Designing a nanobody against GreA

Our target is GreA, a transcription elongation factor from Candidatus Uhrbacteria. The site we are looking at consists of helical stretches and the loop between them, with a mix of hydrophobic, polar and charged side chains.

Here is the target sequence, which may be one domain of the protein: MRVPTRKSEILAASKQQEEDLHMTPAAIERMKRDLARLLETERPEMIKEVQRTAEMGDFSENFAYQQAKHALRRINTRIMTLEDKIKRAIPITKSDGDVVALGATVVVESDGREQTFEIVGPSETNPTRGRISHLSPLGRALIGRRVGESVMLETGKSFLIRELR

And here is our starting binder, a nanobody: QVQLVQSGGGLVQAGGSLRLSCAASVRISSINDMGWYRQAPGKQRELVADILSKGRTNYADSGKGRFTISRDNAKNTVYLQMNRLKPEDTAVYYCHAFTLGGGGYEAWGQGTQVTVSS

Co-folded model of the target and the binder:
Amino acid sequence: MRVPTRKSEILAASKQQEEDLHMTPAAIERMKRDLARLLETERPEMIKEVQRTAEMGDFSENFAYQQAKHALRRINTRIMTLEDKIKRAIPITKSDGDVVALGATVVVESDGREQTFEIVGPSETNPTRGRISHLSPLGRALIGRRVGESVMLETGKSFLIRELR
Amino acid sequence: QVQLVQSGGGLVQAGGSLRLSCAASVRISSINDMGWYRQAPGKQRELVADILSKGRTNYADSGKGRFTISRDNAKNTVYLQMNRLKPEDTAVYYCHAFTLGGGGYEAWGQGTQVTVSS
Repeated sequence: MRVPTRKSEILAASKQQEEDLHMTPAAIERMKRDLARLLETERPEMIKEVQRTAEMGDFSENFAYQQAKHALRRINTRIMTLEDKIKRAIPITKSDGDVVALGATVVVESDGREQTFEIVGPSETNPTRGRISHLSPLGRALIGRRVGESVMLETGKSFLIRELR
Repeated sequence: QVQLVQSGGGLVQAGGSLRLSCAASVRISSINDMGWYRQAPGKQRELVADILSKGRTNYADSGKGRFTISRDNAKNTVYLQMNRLKPEDTAVYYCHAFTLGGGGYEAWGQGTQVTVSS
């Protein structure tokens, strides 16, 4: 396995996901909490583990030490990734307009049933909680529409926009 | 930030010896481990030997009994003495350092070619 040798290689991998830059303020705060946990708890605990395994005596294969170093490397990579994402995040502002936009909450009707969706960035999707990406088929169809309009997916399923929050 | 400067590679006939050197920009007593990796064309980089701050050494099977890693704290330098070299030892050799300071960082030397002719 190739060992990552440079910060530039890590940053290049992060840049392949630049279209994930739009995030709700809540998602940004979650990333900040995750970063704080890594910095304040997980990294210090793994540093102790690296130190402990360096002292485990004369094991010729050095397995536990190498495993602890690998785990610490993963933590540092995640810290670096989170720091970059937080720095570059573009907050999704709540829509105040009469058109469906990124950040809007939309109530639609299909087959006589209402569903509520929040239009979010791709990194925040949660279909079971009604968060859909603006890049999904339904999300794309809803963007730019107004209350009272209907959209049809390629599946033939139709959605009437009842409310925009 | 640790800088590593390597020296000591080259061309040698099979059965010969070489000593690789790696000088660190910081006191090596503050470095948790230092060691040597090698990479032959088309192959993955592999550990050859390392030495931990307390002096414990570890060797890959490919060089065990032939290679010796050592350090000189006064010169901030780690050495890899390679004896009874074989053509299979031909590779680029990289010095590596790992330090816990600042949360766990690694540094790599520039690499030095070792070529063992039959």

Residues are numbered sequentially along each chain, without an antibody numbering scheme. Nothing here is measured experimentally; both structures and binding effects are computational predictions.

At the outset, the binder's CDR1 loop meets target Tyr65 and Lys69, its CDR2 lies by Ala54, Asn62 and Tyr65, and its CDR3 spans the helical surface from Ile47 to Asn76.

We begin with D33T, and the binder is predicted to hold the target far more loosely. Asp33, in CDR1, rests against target Tyr65, hydrogen bonds to it, and forms a salt bridge with Lys69. With threonine, the binder cannot be placed reliably. Losing the negative charge opposite that lysine is a likely cause, and we keep aspartate.

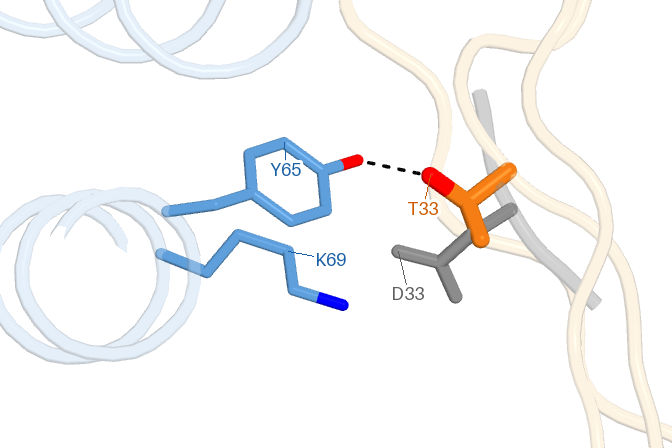
D33T beside target Tyr65 and Lys69, with the old side chain in gray, the new one in orange and target residues in blue. Throughout, dashed lines are the polar contacts of just the one model drawn; the text follows the consensus of the predictions, so the two can differ.

Our next candidate, K54N, seems in the predictions not to matter for binding. In CDR2, the lysine only grazes target Glu55, and the asparagine only grazes Ala54. One marginal contact replaces another, and we stay with the starting design.

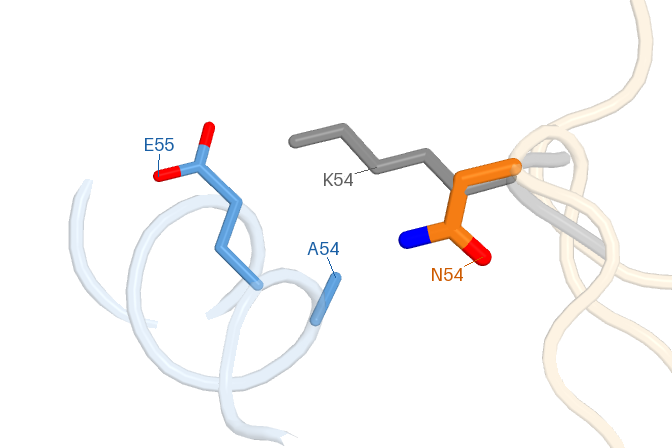
K54N with target Ala54 and Glu55.

Modeling suggests that with S53R the binder retains about the same affinity. Neither serine nor arginine at this CDR2 position makes a lasting contact with the target, which probably explains the indifference. The mutation is not kept.

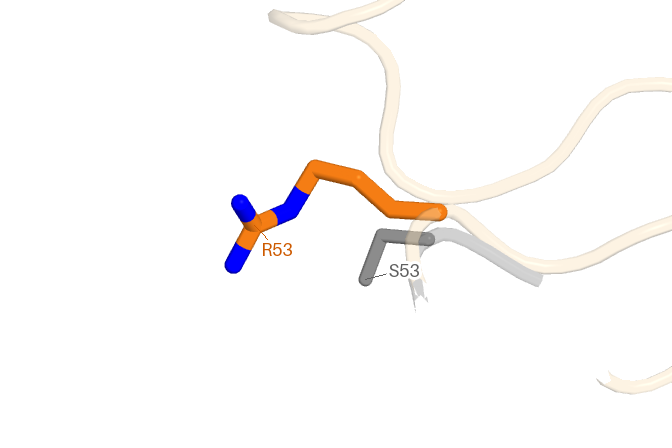
S53R, with no target residue close enough to draw.

With R56K, L100N and G103A together, predicted binding is far looser. Beforehand, binder Arg56 hydrogen bonds to target Asn62, Leu100 nestles against target Ile47, Val50 and Gln51, and the Gly103 backbone bonds to target Asn76. Afterward, no dependable arrangement emerges. A polar asparagine may suit the leucine's largely hydrophobic patch poorly, but we cannot separate the three mutations, and all are dropped.

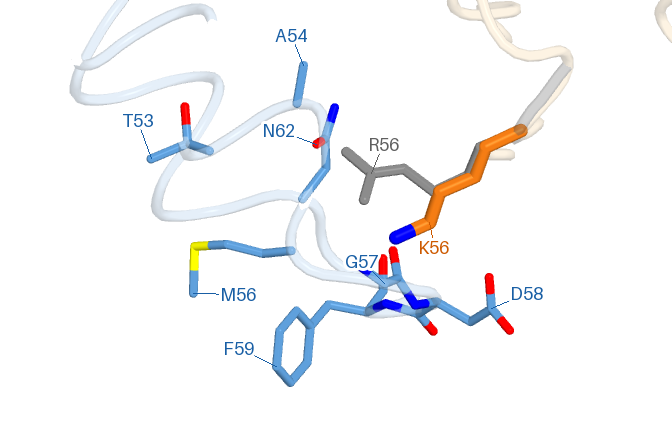
R56K laid onto the earlier design's pose, near target Ala54, Gly57, Phe59 and Asn62.

The combination of D33S, N58Q and L100N seems to hurt predicted binding badly. It alters the binder's salt bridge partner for target Lys69, its contact with Asn62, and its leucine beside Ile47 and Val50. Again the complex is too uncertain to read new contacts from. The lost aspartate is a suspect, given D33T, though the others may contribute. The starting design stands.

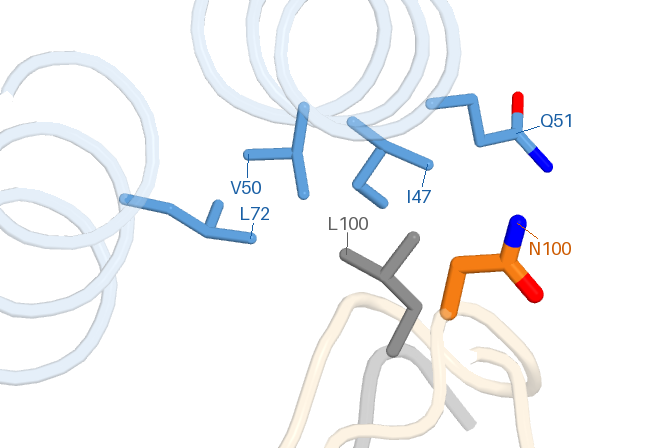
L100N with target Ile47, Val50, Gln51 and Leu72.

Upon N32M, modeling suggests, the binder gains affinity. In CDR1, Asn32 just brushes target Tyr65, whereas methionine reaches lightly to Val50, Gln51 and Ala54 as well. A flexible, nonpolar side chain plausibly suits this surface better, even though binder Phe98 loses contact with target Val50 and Gly104 loses its backbone bond to target Asn76. This becomes the best design so far.

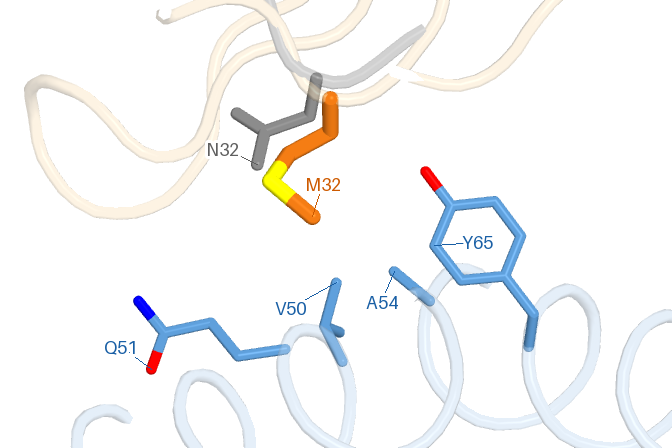
N32M among target Val50, Gln51, Ala54 and Tyr65.

Add K54N, N58Y and E106D, and the binder is predicted to bind more tightly. Its Asn54 now hydrogen bonds to the backbone of target Ala54. Tyr58 gives up the asparagine's hydrogen bond and packing with target Asn62 for a light touch on Ser60, while Asp106 preserves the salt bridge to target Arg73. Elsewhere, binder Arg56 gains a bond to the backbone of target Gly57, and Gly104 recovers its bond to target Asn76. These backbone bonds may explain the gain, but no single mutation can claim it. All three carry forward.

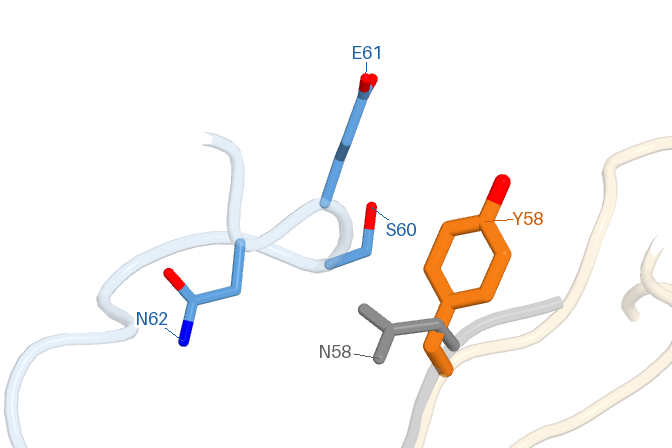
N58Y with target Ser60, Glu61 and Asn62.

R56K, now on its own, appears to make little difference to computed binding. The arginine lies against target Gly57 and bonds to the backbones of Glu55 and Gly57. Lysine bonds to the backbone of target Met56 instead, and binder Tyr58 picks up contact with target Phe59. It looks like an even trade, and the best design so far is unchanged.

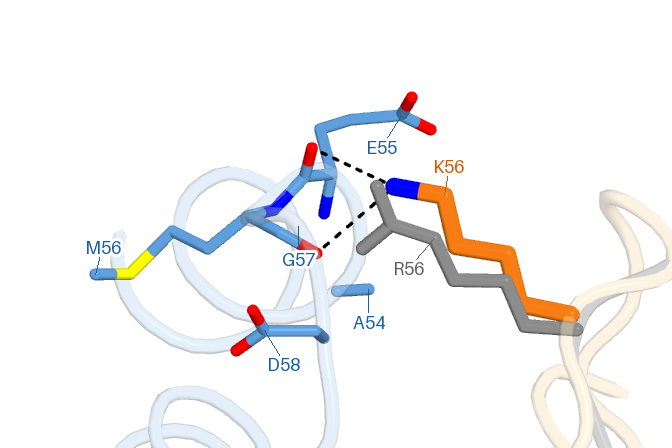
R56K beside the target stretch from Ala54 to Asp58.

For L52F, modeling suggests a loss of affinity. Binder Leu52 fits against target Ala54 and Tyr65; phenylalanine keeps Tyr65 but exchanges Ala54 for Phe59. Aromatic neighbors might seem inviting, yet the larger, flatter ring presumably fits this space less well. Leucine stays.

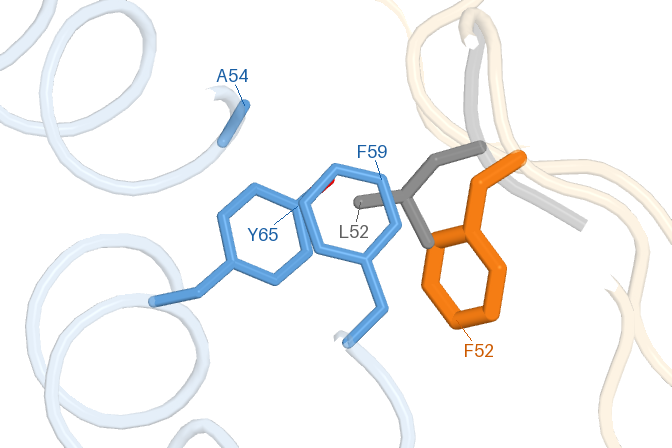
L52F with target Ala54, Phe59 and Tyr65.

With R56K, T57I and G101A, the candidate is expected to bind more tightly. Lys56 again swaps the arginine's bonds for one to the backbone of target Met56, and here also lies against Glu55 and Phe59. Ile57 skims target Phe59, where threonine had no stable contact, and binder position 101 has none before or after. Since R56K alone changed little, the gain probably needs at least one of its companions, though the contacts do not say which. We adopt all three.

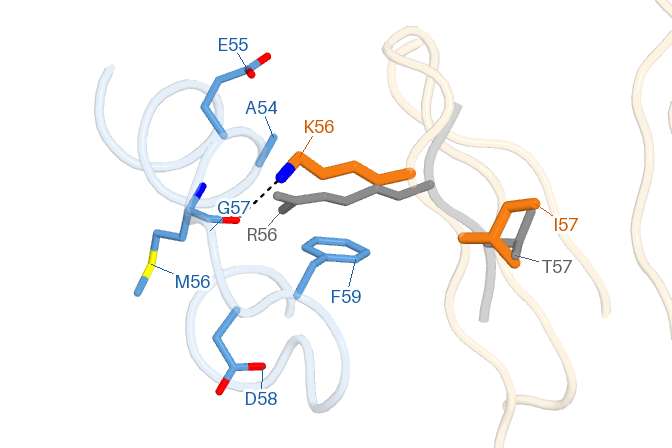
R56K and T57I along the target stretch from Ala54 to Phe59.

L100S, G103I and D106R together seem very damaging to modeled binding. No trustworthy pose results, so we reason from the old contacts. Serine offers little to target Ile47 and Val50, isoleucine may disturb the binder backbone that bonds to target Asn76, and arginine brings a positive charge to where aspartate paired with target Arg73. Any of these could matter, and none is kept.

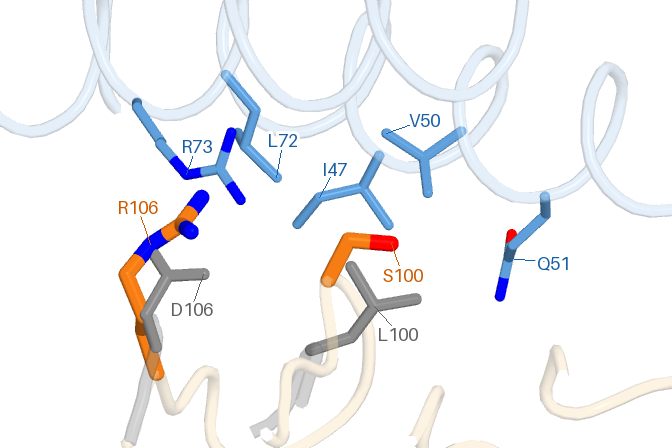
D106R and L100S laid onto the earlier design's pose, with target Ile47, Val50, Gln51, Leu72 and Arg73.

Modeling suggests that upon L52Y, Y58G and D106K the binder loses affinity. In the best design so far, Tyr58 lies along the target loop from Phe59 to Asn62, and glycine abandons that surface. Tyr52 loses the leucine's contact with target Ala54. Lys106 forfeits the salt bridge to target Arg73 and sits near Lys69, another positive charge. Binder Asn54 and Lys56 also lose their bonds to the target backbone. Packing and charge may both be at fault, and we set this candidate aside.

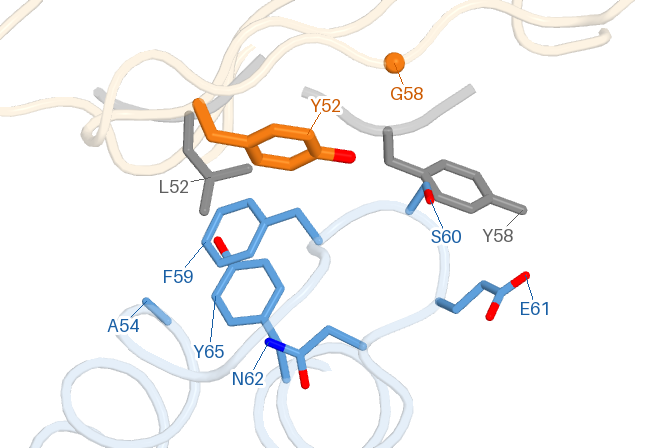
L52Y and Y58G with target Ala54, Phe59 through Asn62, and Tyr65.

With F98L, the binder is predicted to bind more loosely. Both side chains at this CDR3 position lean on target Lys69, so the local contacts do not explain the result. Farther away, binder Met32 loses target Gln51 and Lys56 loses its packing against target Glu55, while binder Asp50 gains a hydrogen bond to target Gln66. Perhaps the ring helps seat the wider interface. We retain phenylalanine.

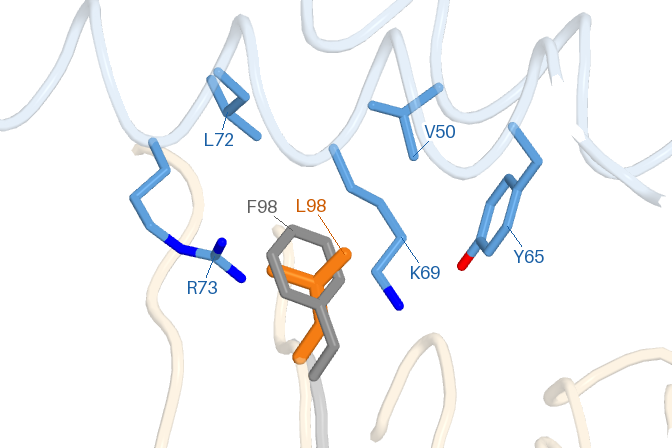
F98L among target Val50, Tyr65, Lys69, Leu72 and Arg73.

The set K56M, H96T and L100K seems, by computation, to hurt binding severely. Binder Met56 touches target Gly57 but loses the lysine's contacts, including its hydrogen bond. Thr96 loses the histidine's faint contacts with target Lys69 and Arg73. Lys100 still meets target Ile47 and hydrogen bonds to Gln51, but leaves Val50. A charge on that greasy patch may cost more than the new bond returns. All three are discarded.

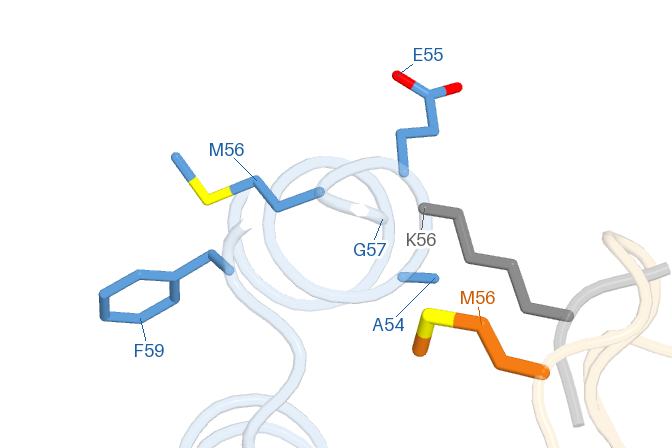
K56M with target Ala54, Glu55, Met56, Gly57 and Phe59.

After D33V, F98Y and G104D, modeling suggests a large loss of affinity. Val33 lacks the aspartate's salt bridge and hydrogen bond, and scarcely reaches target Tyr65. The whole binder shifts: Tyr98 leaves target Lys69 for Leu72, Arg73 and a bond to Asn76, while Asp104 loses the glycine's backbone bond to that asparagine. Binder Met32 slides toward target Ile47 and Leu72, and binder Tyr37 bonds to target Lys69. The new contacts apparently cannot replace the old ones, so we keep none of these mutations.

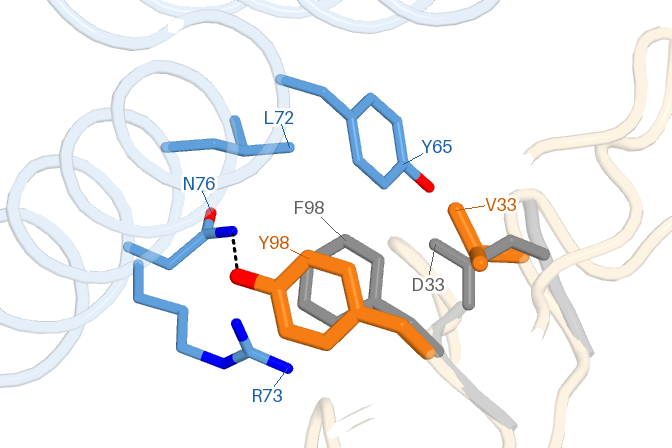
F98Y and D33V, with the old binder laid onto the new pose, near target Tyr65, Leu72, Arg73 and Asn76.

With L100G alone, predicted binding is far looser. The leucine covers target Ile47, Val50 and Gln51, whereas glycine hardly reaches even Ile47. Binder Phe98 gains contact with target Arg73, and Lys56 loses it with target Glu55. This isolates position 100, and the likeliest reading is that the patch needs a substantial hydrophobic side chain, which also fits the candidates carrying asparagine, serine or lysine there. Leucine remains.

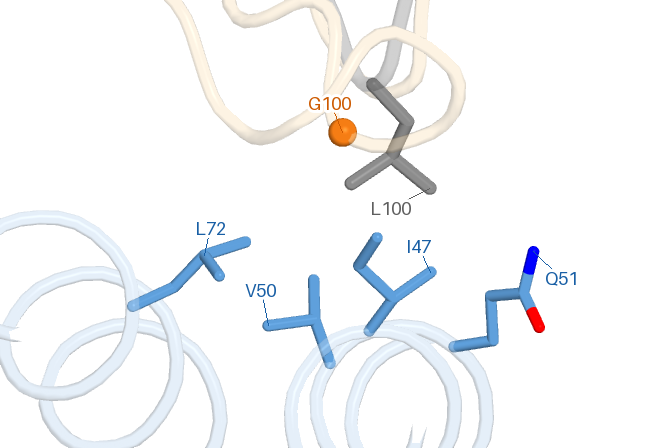
L100G facing target Ile47, Val50, Gln51 and Leu72.

L52F, N54H and I57W, all in CDR2, seem to weaken predicted binding. Of the leucine's target partners, Phe52 keeps only Tyr65. His54 loses the asparagine's hydrogen bonds to target Glu55 and the Ala54 backbone, and Trp57 loses the slight contact with target Phe59. Larger side chains end up touching less, possibly because the loop sits less snugly, and we leave them behind.

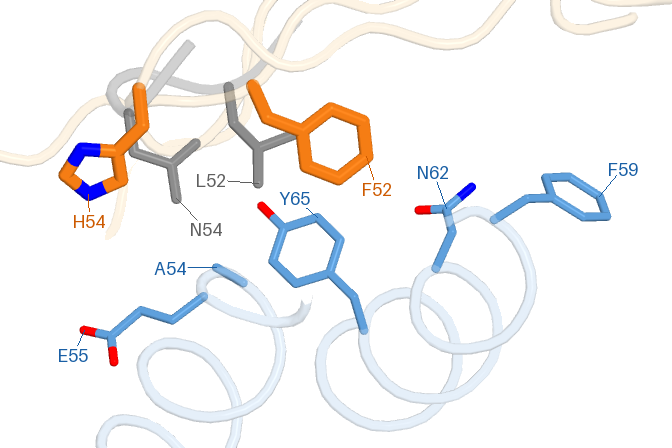
L52F and N54H with target Ala54, Glu55, Phe59, Asn62 and Tyr65.

Modeling suggests that with L52F, F98D and G103D the binder loses a great deal of affinity. It has no convincing placement on the target. L52F was already unfavorable alone, and the aspartates replace a ring beside target Lys69 and a glycine bonded to target Asn76. Nearby positive charges apparently do not guarantee a welcome for added acids, though we cannot apportion the blame. This candidate is dropped.

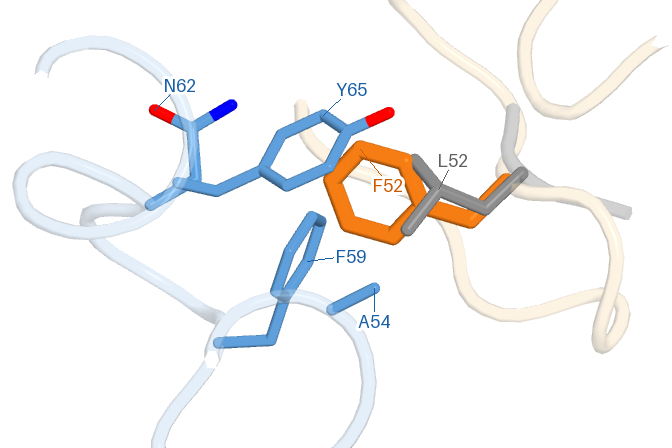
L52F laid onto the earlier design's pose, with target Ala54, Phe59, Asn62 and Tyr65.

The best design overall therefore carries N32M, K54N, R56K, T57I, N58Y, G101A and E106D. It is predicted to bind far better than the starting design, with moderate confidence in the modeled interface.

Here is its sequence: QVQLVQSGGGLVQAGGSLRLSCAASVRISSIMDMGWYRQAPGKQRELVADILSNGKIYYADSGKGRFTISRDNAKNTVYLQMNRLKPEDTAVYYCHAFTLAGGGYDAWGQGTQVTVSS

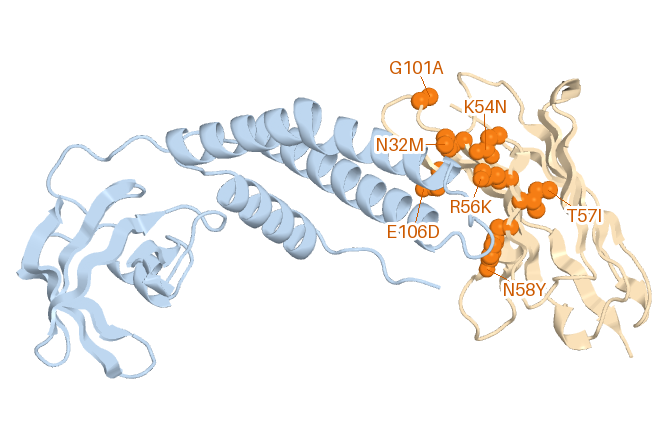
The whole final complex, with the target in pale blue, the binder in pale orange and side chains that differ from the start as orange spheres.

So what does this target want from a binder? The predictions most clearly favor an acidic Asp33 facing target Tyr65 and Lys69, and a hydrophobic Leu100 against target Ile47, Val50 and Gln51. Single mutations also support a flexible, nonpolar methionine at binder position 32, leucine over phenylalanine at 52, and phenylalanine over leucine at 98.

With less certainty, since the evidence comes from combinations, they favor binder Asn54 and Lys56 hydrogen bonding to the target backbone, Tyr58 lying along the target loop, glycines at 103 and 104 presenting their backbones to target Asn76, and an acid at 106 opposite target Arg73.

Within the binder, the predictions argue against removing the charge at 33, putting a tiny or polar residue at 100, or crowding 52 with an aromatic ring, and, more tentatively, against a positive charge at 106.